A binder at this site has to cover nonpolar side chains on a face built mostly of strands while accommodating the glutamates and arginines scattered among them. The target was the invasion associated locus B (IalB) protein from Rhodobacterales, and the binder was a helical minibinder of 83 residues. All structures and outcomes here were computed, not measured.

Target sequence: MNFRFSIRSALSAITLCMASFVNAQQSEQNAADSLSLGLNIEVPNIGQPYIAERIGDWSMRCIRSENGRVPCELFQLLVNNEGNPLSEIMVFPLPQGQAAIAGATIIVPLKTLLTARMTIGFDAEITKSYPYSFCTEIGCIARIGLTEDDIALMKAGDQSVITIRHMDAPNKALNLNLSLSGFTAGFNKILNQ

Starting binder: MSEKEIKELASLMQKVLDLYKKDKNLSKFSVFRAFIFLMEYYAYYNGFLGSGDAFLEFFKEFADIKNKTEEDFYEFFKKNFLR

Structure prediction before any mutation:
């Protein structure tokens, strides 16, 4: 089993579950404050997603392939105001000559109130509303186009806010913080792949 | 997509599925996130903006991945993306 890939893939799912158990058991002191023993760098298996680079609060997530082509996307876990990861966003470039220059896929939890749509506050003045595409067992999916102006706002800002609503509490906005720290550098890297 | 790209995508989808079958710590959610990622990546090369039809049909056909094979991926992508 590839330890790095499993931890990174599982962290999207596991960060919800077991952090509190880890806090209960550790008191052993060794030479840990002296030197790291290092770990062998393992090569991902073909088909294995991995974090190739962290760029500010974004990650370049890639999948190893056989053919020299290395698929990569710009990725971030989205957290609520309590810091709990609830969602994820994947950003990828689109061919030139279209109104959208990039796409984003945003996966939100099941029981999201679809008729409320998703809103994205790109900055203090610009907020846009988007429909959801469909839901599966992995969540409800919004697939959106980002215009050149949207990308420029994301490059210039510090944070965007993604707002969803649960069917159980339709009058309570759930705000997901999207950090823009590292977005410019990360977006330029996926453009050049 | 070209035939070469369709074969490449299908092969890579199968490799992801093989890891899922081997590694009990990988969830179905992680696998489907990788599938979404790969379809979006290859759509970039083909100008696909995500009308939703191919992505929706993918999740309908591959809702149960236990018995799916590389040929199932290949035939799906050929039907939906071959130029």
């Amino acid at each position: 089993m590839n330890f790095r890939f499993s931890i990174r893939s599982a962290l999207s799912a596991i960060t919800l579950c077991m952090a509190s158990f880890v806090n209960a058991q550790q008191s052993e002191q060794n030479a840990a404050d002296s030197l790291s023993l290092g770990l062998n760098i393992e090569v991902p298996n073909i088909g294995q997603p991995y974090i190739a680079e962290r760029i500010g609060d974004w990650s370049m997530r890639c999948i190893r392939s056989e053919n020299g082509r290395v698929p990569c996307e710009l990725f971030q876990l989205l957290v609520n105001n309590e810091g709990n990861p609830l969602s994820e966003i994947m950003v990828f470039p689109l061919p030139q000559g279209q109104a959208a220059i990039a796409g984003a896929t945003i996966i939100v939890p099941l029981k999201t109130l679809l008729t409320a749509r998703m809103t994205i506050g790109f900055d203090a003045e610009i907020t846009k509303s988007y429909p959801y595409s469909f839901c599966t067992e992995i969540g409800c999916i919004a697939r959106i186009g980002l215009t050149e102006d949207d990308i420029a706002l994301m490059k210039a800002g510090d944070q965007s806010v993604i707002t969803i609503r649960h069917m159980d509490a339709p009058n309570k906005a759930l705000n997901l913080n999207l950090s823009l720290s590292g977005f410019t550098a990360g977006f330029n890297k996926i453009l050049n792949q | 997509m070209s035939e070469k790209e369709i074969k490449e995508l299908a092969s890579l989808m199968q490799k992801v599925l093989d890891l899922y079958k081997k590694d009990k710590n990988l969830s179905k959610f992680s696998v489907f996130r990788a599938f979404i990622f790969l379809m979006e990546y290859y759509a970039y090369y083909n100008g696909f903006l995500g009308s939703g039809d191919a992505f929706l049909e993918f999740f309908k056909e591959f809702a149960d991945i236990k018995n799916k094979t590389e040929e199932d991926f290949y035939e799906f992508f050929k039907k939906n993306f071959l130029r």

Each mutant was compared with the parent sequence, meaning the best design up to that point. Residues belong to the binder unless marked as the target's.

## Positions 8 and 29

This mutant combined E to D at position 8 with F to P at position 29. E8 had contacted target N67 and R69, and F29 target E137 and I138. Predicted binding was judged equivalent, so the parent sequence stayed. D8 lost the salt bridge to target R69 and P29 retained only target I138, suggesting that the lost contacts contributed little.

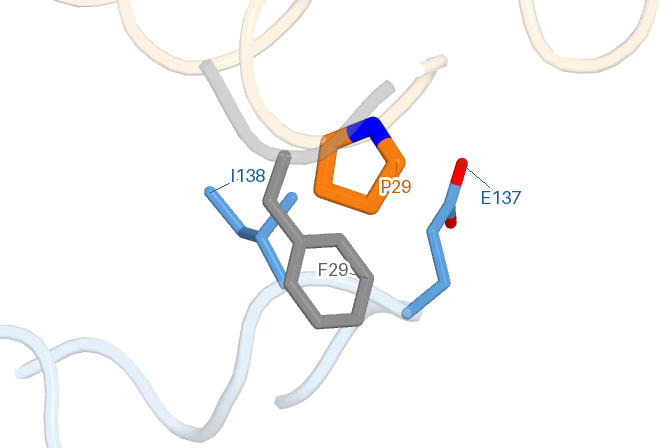
F to P at position 29 beside target E137 and I138, with the old side chain gray, the new one orange and target residues blue. Dashes in these pictures mark polar contacts in a single prediction; the text goes by what most predictions agree on, which may be fewer bonds.

## Position 15

K to G at position 15 removed a side chain that lay against target I46. Modelled binding stayed put. Glycine only grazed target I46 and G47, so the lysine's packing appeared dispensable.

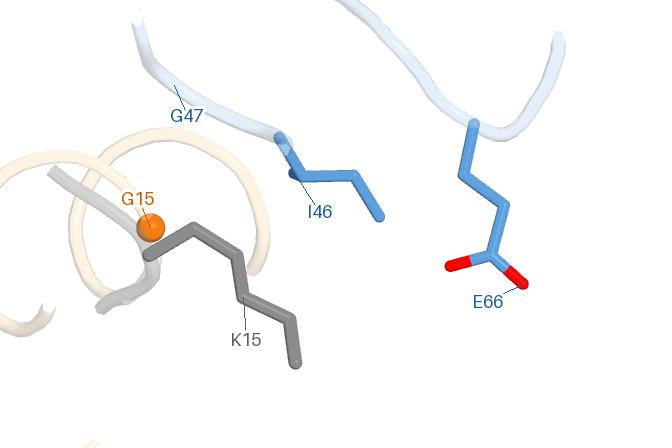
K to G at position 15, with target I46, G47 and E66.

## Position 29

F to Y at position 29 added a hydroxyl to the ring beside target E137 and I138. Predicted binding improved, and the mutant became the parent sequence. Y29 kept its contact with target I138 and hydrogen-bonded to target E88. Tyrosine probably suited this spot by serving both a nonpolar neighbor and a carboxylate.

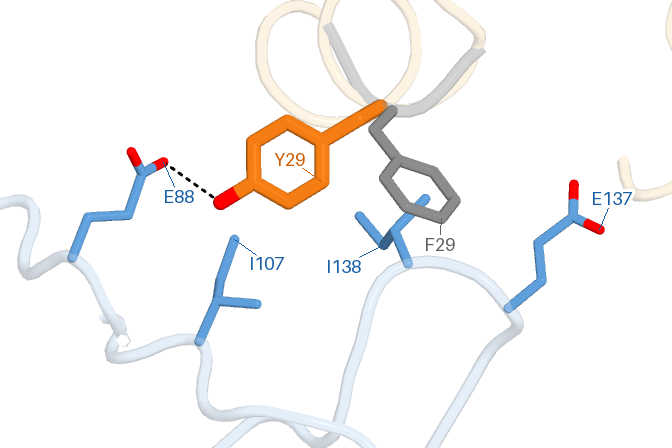
F to Y at position 29, with target E88, I107, E137 and I138.

## Positions 5 and 34

E to Q at position 5 accompanied A to N at position 34. E5 had by now only brushed target R69, and A34 scarcely reached target P49 and I63. The pair was predicted to improve binding and was carried forward. Q5 made no steady contact, while N34 packed against both of alanine's neighbors. Better filling of that space was a plausible cause, though the substitution was not tested alone.

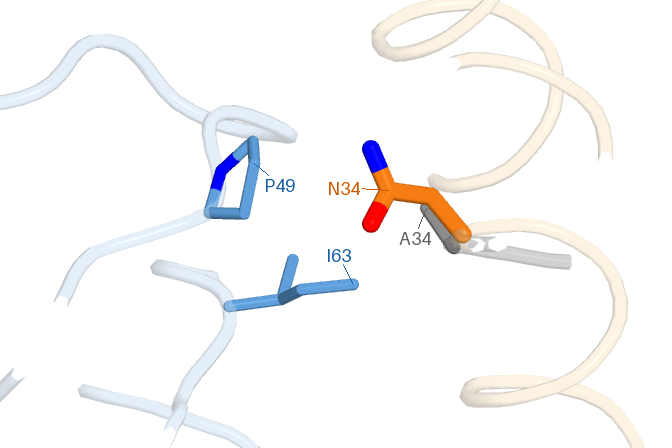
A to N at position 34, with target P49 and I63.

## Positions 32 and 38

F to M at position 32 and L to E at position 38 altered the second helix, where F32 had touched target I138 and L38 target I63 and V70. The prediction amounted to a large loss for binding. No reliable bound arrangement emerged, leaving the new contacts unknown. Burying a carboxylate among nonpolar groups may have been costly, as may losing the aromatic ring.

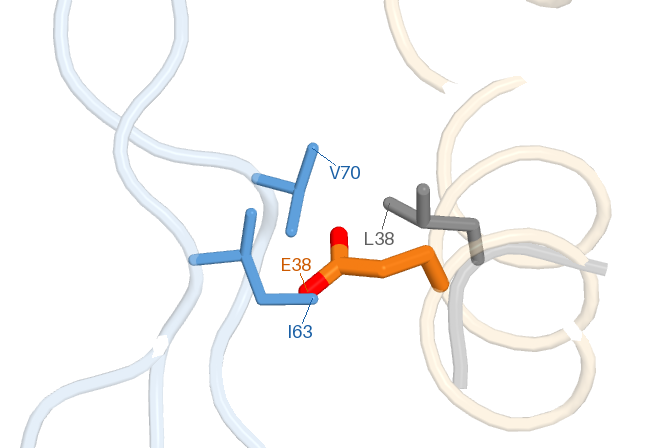
L to E at position 38, overlaid on the parent sequence's pose, with target I63 and V70.

## Positions 34 and 44

N to Y at position 34 came with Y to H at position 44. N34 had rested on target P49 and I63, and Y44 on target P93, L94 and P95. The modelled grip loosened sharply. Y34 kept only target P49, H44 met target F92 and L94, and Y29 lost its hydrogen bond. Excess bulk at 34 or poorer loop coverage at 44 could have been responsible.

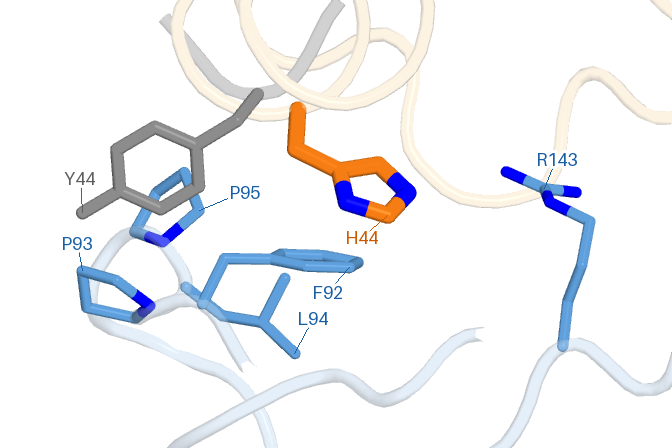
Y to H at position 44, with target F92, P93, L94 and P95.

## Positions 40 and 42

E to R at position 40 was paired with Y to E at position 42. E40 had touched target F92 and hydrogen-bonded to target T105, while Y42 skimmed target V70. Computed binding was comparable to the parent sequence's. R40 hydrogen-bonded to the target P71 backbone and E42 formed a salt bridge with target R143, but contacts lost elsewhere may have offset these.

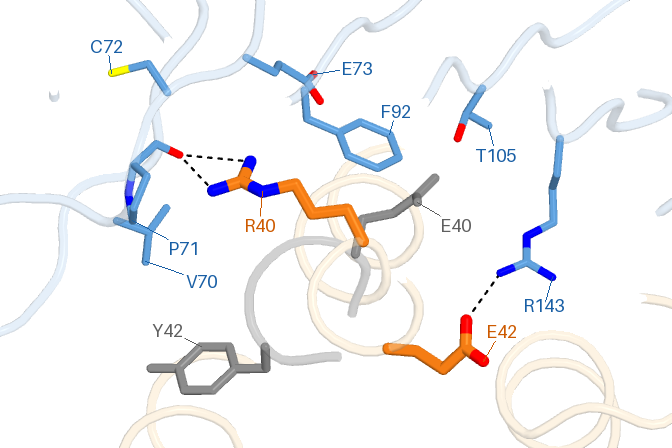
E to R at position 40 and Y to E at position 42, with target P71, F92, T105 and R143.

## Positions 40 and 41

This mutant carried E to Y at position 40, beside target F92 and T105, and Y to F at position 41, which had touched target V70 and P71. Predicted binding went down. Y40 hydrogen-bonded to target T105 and R143, while F41 kept only target P71. The contacts did not clearly explain the decline.

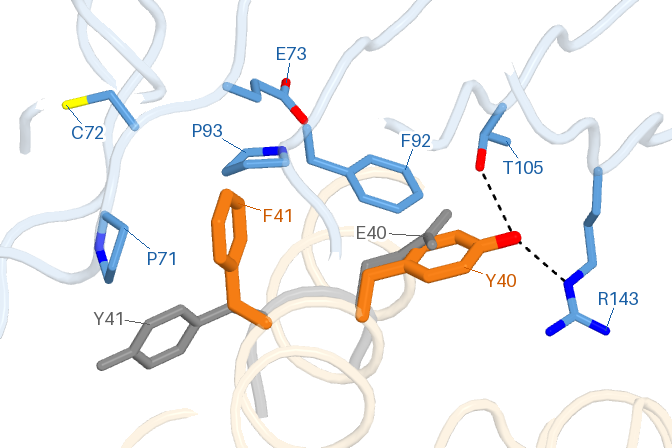
E to Y at position 40 and Y to F at position 41, with target P71, F92, T105 and R143.

## Positions 49 and 56

L to A at position 49 shortened a loop residue touching target P95 and Q98, and L to I at position 56 reshaped one touching target F134. Modelled binding was left essentially unchanged. I56 preserved its packing and A49 had no lasting contact, implying that the loop leucine added little.

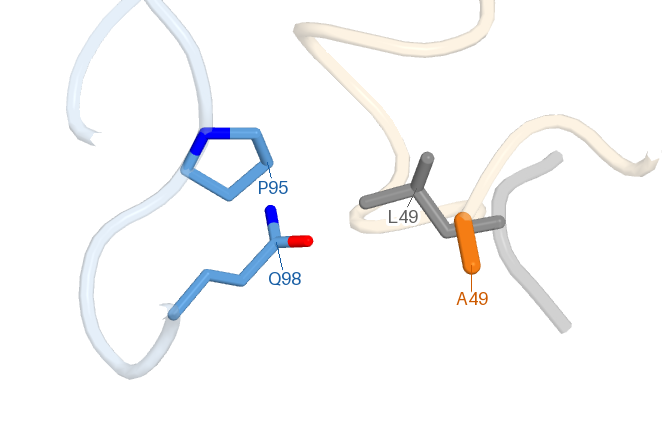
L to A at position 49, with target P95 and Q98.

## Position 36

I to L at position 36 moved the branch point of a side chain resting on target M90. It was predicted to make no real difference to binding. L36 lay against target T105 and I107 instead, apparently an even trade.

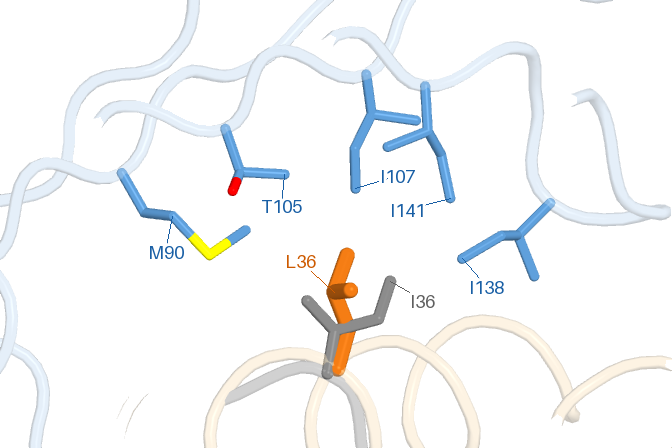
I to L at position 36, with target M90, T105 and I107.

## Positions 50 and 52

G to V at position 50, in a loop, and G to D at position 52, in the third helix, replaced glycines with no steady target contact. The computed result was a gain for binding, and both entered the parent sequence. The V50 backbone hydrogen-bonded to target R143, while D52 formed a salt bridge with that arginine and a hydrogen bond with target S133. Charge pairing plausibly helped, but neither substitution was isolated.

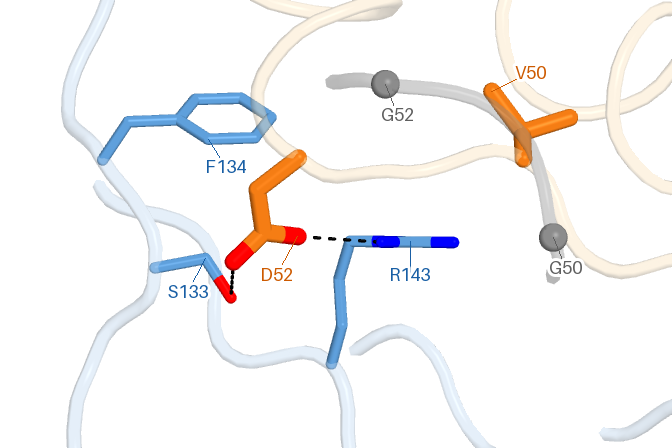
G to V at position 50 and G to D at position 52, with the old binder overlaid on the new pose beside target S133, F134 and R143.

## Positions 32 and 33

F to P at position 32 joined R to M at position 33. F32 had leaned on target I138, and R33 had formed salt bridges with target E73 and E88. The predicted grip became far looser. P32 still touched target I138 and M33 found nonpolar partners, but both bridges disappeared, along with the K28 salt bridge and Y29 hydrogen bond. Lost charge pairing and proline's strain on the helix were both credible causes.

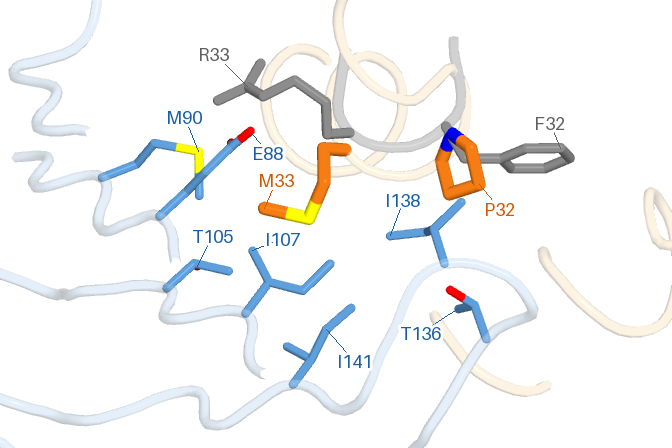
F to P at position 32 and R to M at position 33, with target E88, M90, I107 and I138.

## Position 5

Q to E at position 5 restored the starting residue where glutamine just reached target R69. Binding was judged equivalent in the prediction. E5 formed a salt bridge with that arginine, perhaps too exposed to matter. This pointed to N34 as the likelier source of the earlier paired gain.

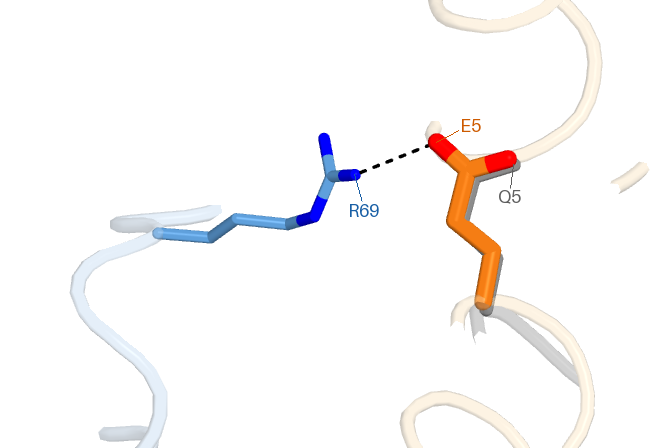
Q to E at position 5, with target R69.

## Positions 37 and 49

F to Q at position 37 was combined with L to A at position 49. F37 had covered target I63, P71, C72 and E73, while L49 now only grazed target L94 and R143. Expected binding held level. Q37 retained some packing and hydrogen-bonded to target R61 and the target P71 backbone, possibly compensating for the ring. A49 remained peripheral.

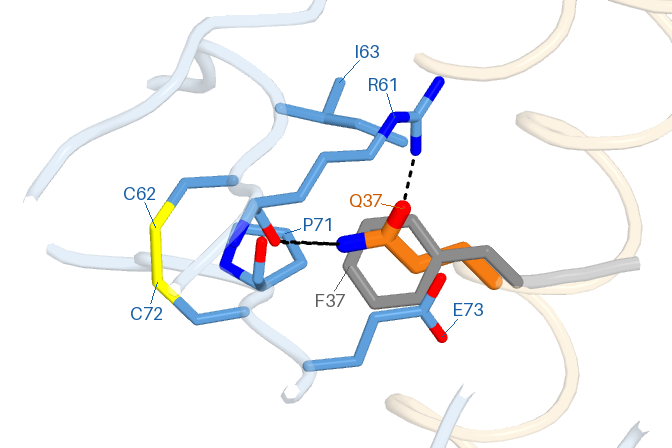
F to Q at position 37, with target R61, I63, P71 and E73.

## Positions 30 and 50

S to Y at position 30 and V to W at position 50 introduced two rings. S30 had lacked a steady partner, and V50 had bonded through its backbone to target R143. Predicted binding was little changed. Y30 reached target P49, though some first-helix contacts were lost. W50 kept the backbone bond, which apparently needed no particular side chain.

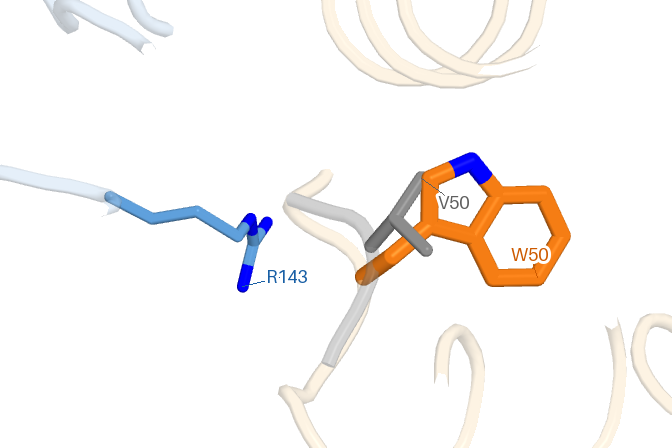
V to W at position 50, with target R143.

## Position 25

N to M at position 25 changed a loop residue that had no stable target contact. The substitution was expected to make no appreciable difference to binding. M25 met target L39 and Q48 while L19 left target N45, suggesting rearrangement at the rim without net benefit.

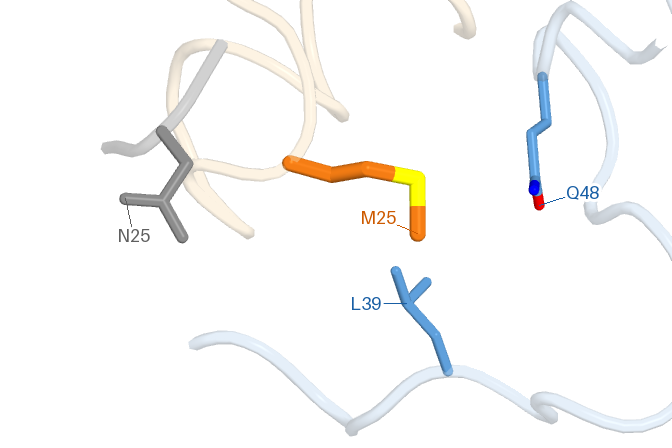
N to M at position 25, with the old binder overlaid on the new pose beside target L39 and Q48.

## Positions 12 and 34

L to R at position 12 came with N to Q at position 34. L12 had sat against target S65, and N34 against target I63. The modelled outcome was a heavy loss for binding. R12 hardly reached target I63, Q34 shifted to target P49, and E8, V16 and L19 lost contacts. Either longer side chain may have displaced the first helix.

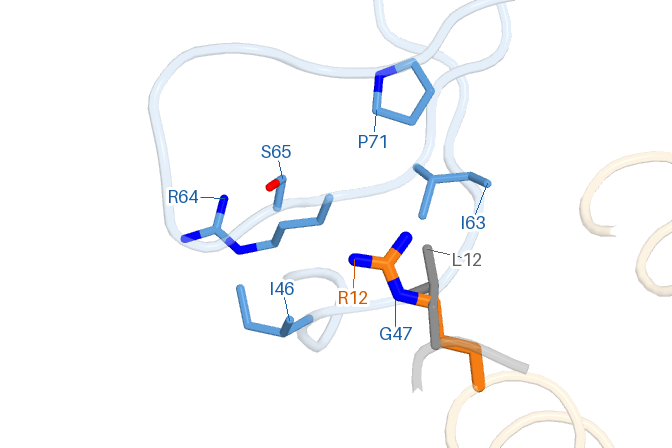
L to R at position 12, with target I46, G47, I63 and S65.

## The resulting design and the site's preferences

The best design carried Q5, Y29, N34, V50 and D52. It was predicted to bind far better than the start, with a confidently modelled interface.

Final binder: MSEKQIKELASLMQKVLDLYKKDKNLSKYSVFRNFIFLMEYYAYYNGFLVSDDAFLEFFKEFADIKNKTEEDFYEFFKKNFLR

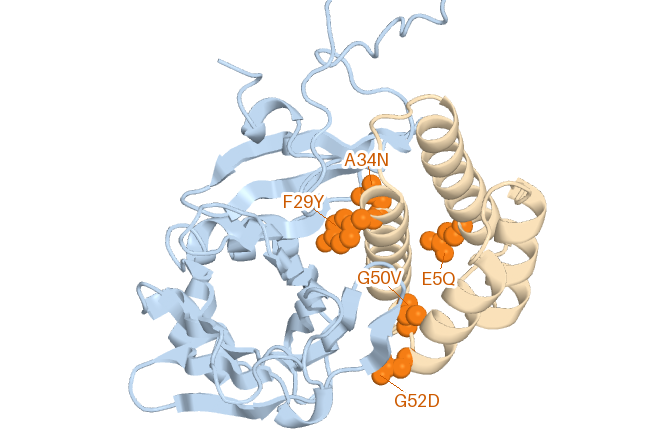
The final complex, with the target pale blue, the binder pale orange and side chains that differ from the start shown as orange spheres.

The predictions favored an interface carried by the second helix, with polar groups matched to the target's charges. The clearest preference was tyrosine at 29, bonding to target E88. The best design also placed R33 against target E73 and E88, a compact asparagine at 34 against target I63, and an acid at 52 against target R143. Nonpolar and aromatic packing came from F32, L38, Y41 and Y44, with F55, L56 and F59 covering target F134. Positions 5, 15, 25, 36 and 49 tolerated the substitutions tried, and 37 accepted a hydrogen-bonding glutamine.

The predictions argued against charge at 12 or 38, larger residues at 34, replacing F32, R33 or Y44, and combining Y40 with F41. Each of these cautions rested on paired substitutions, so none could be pinned on a single position.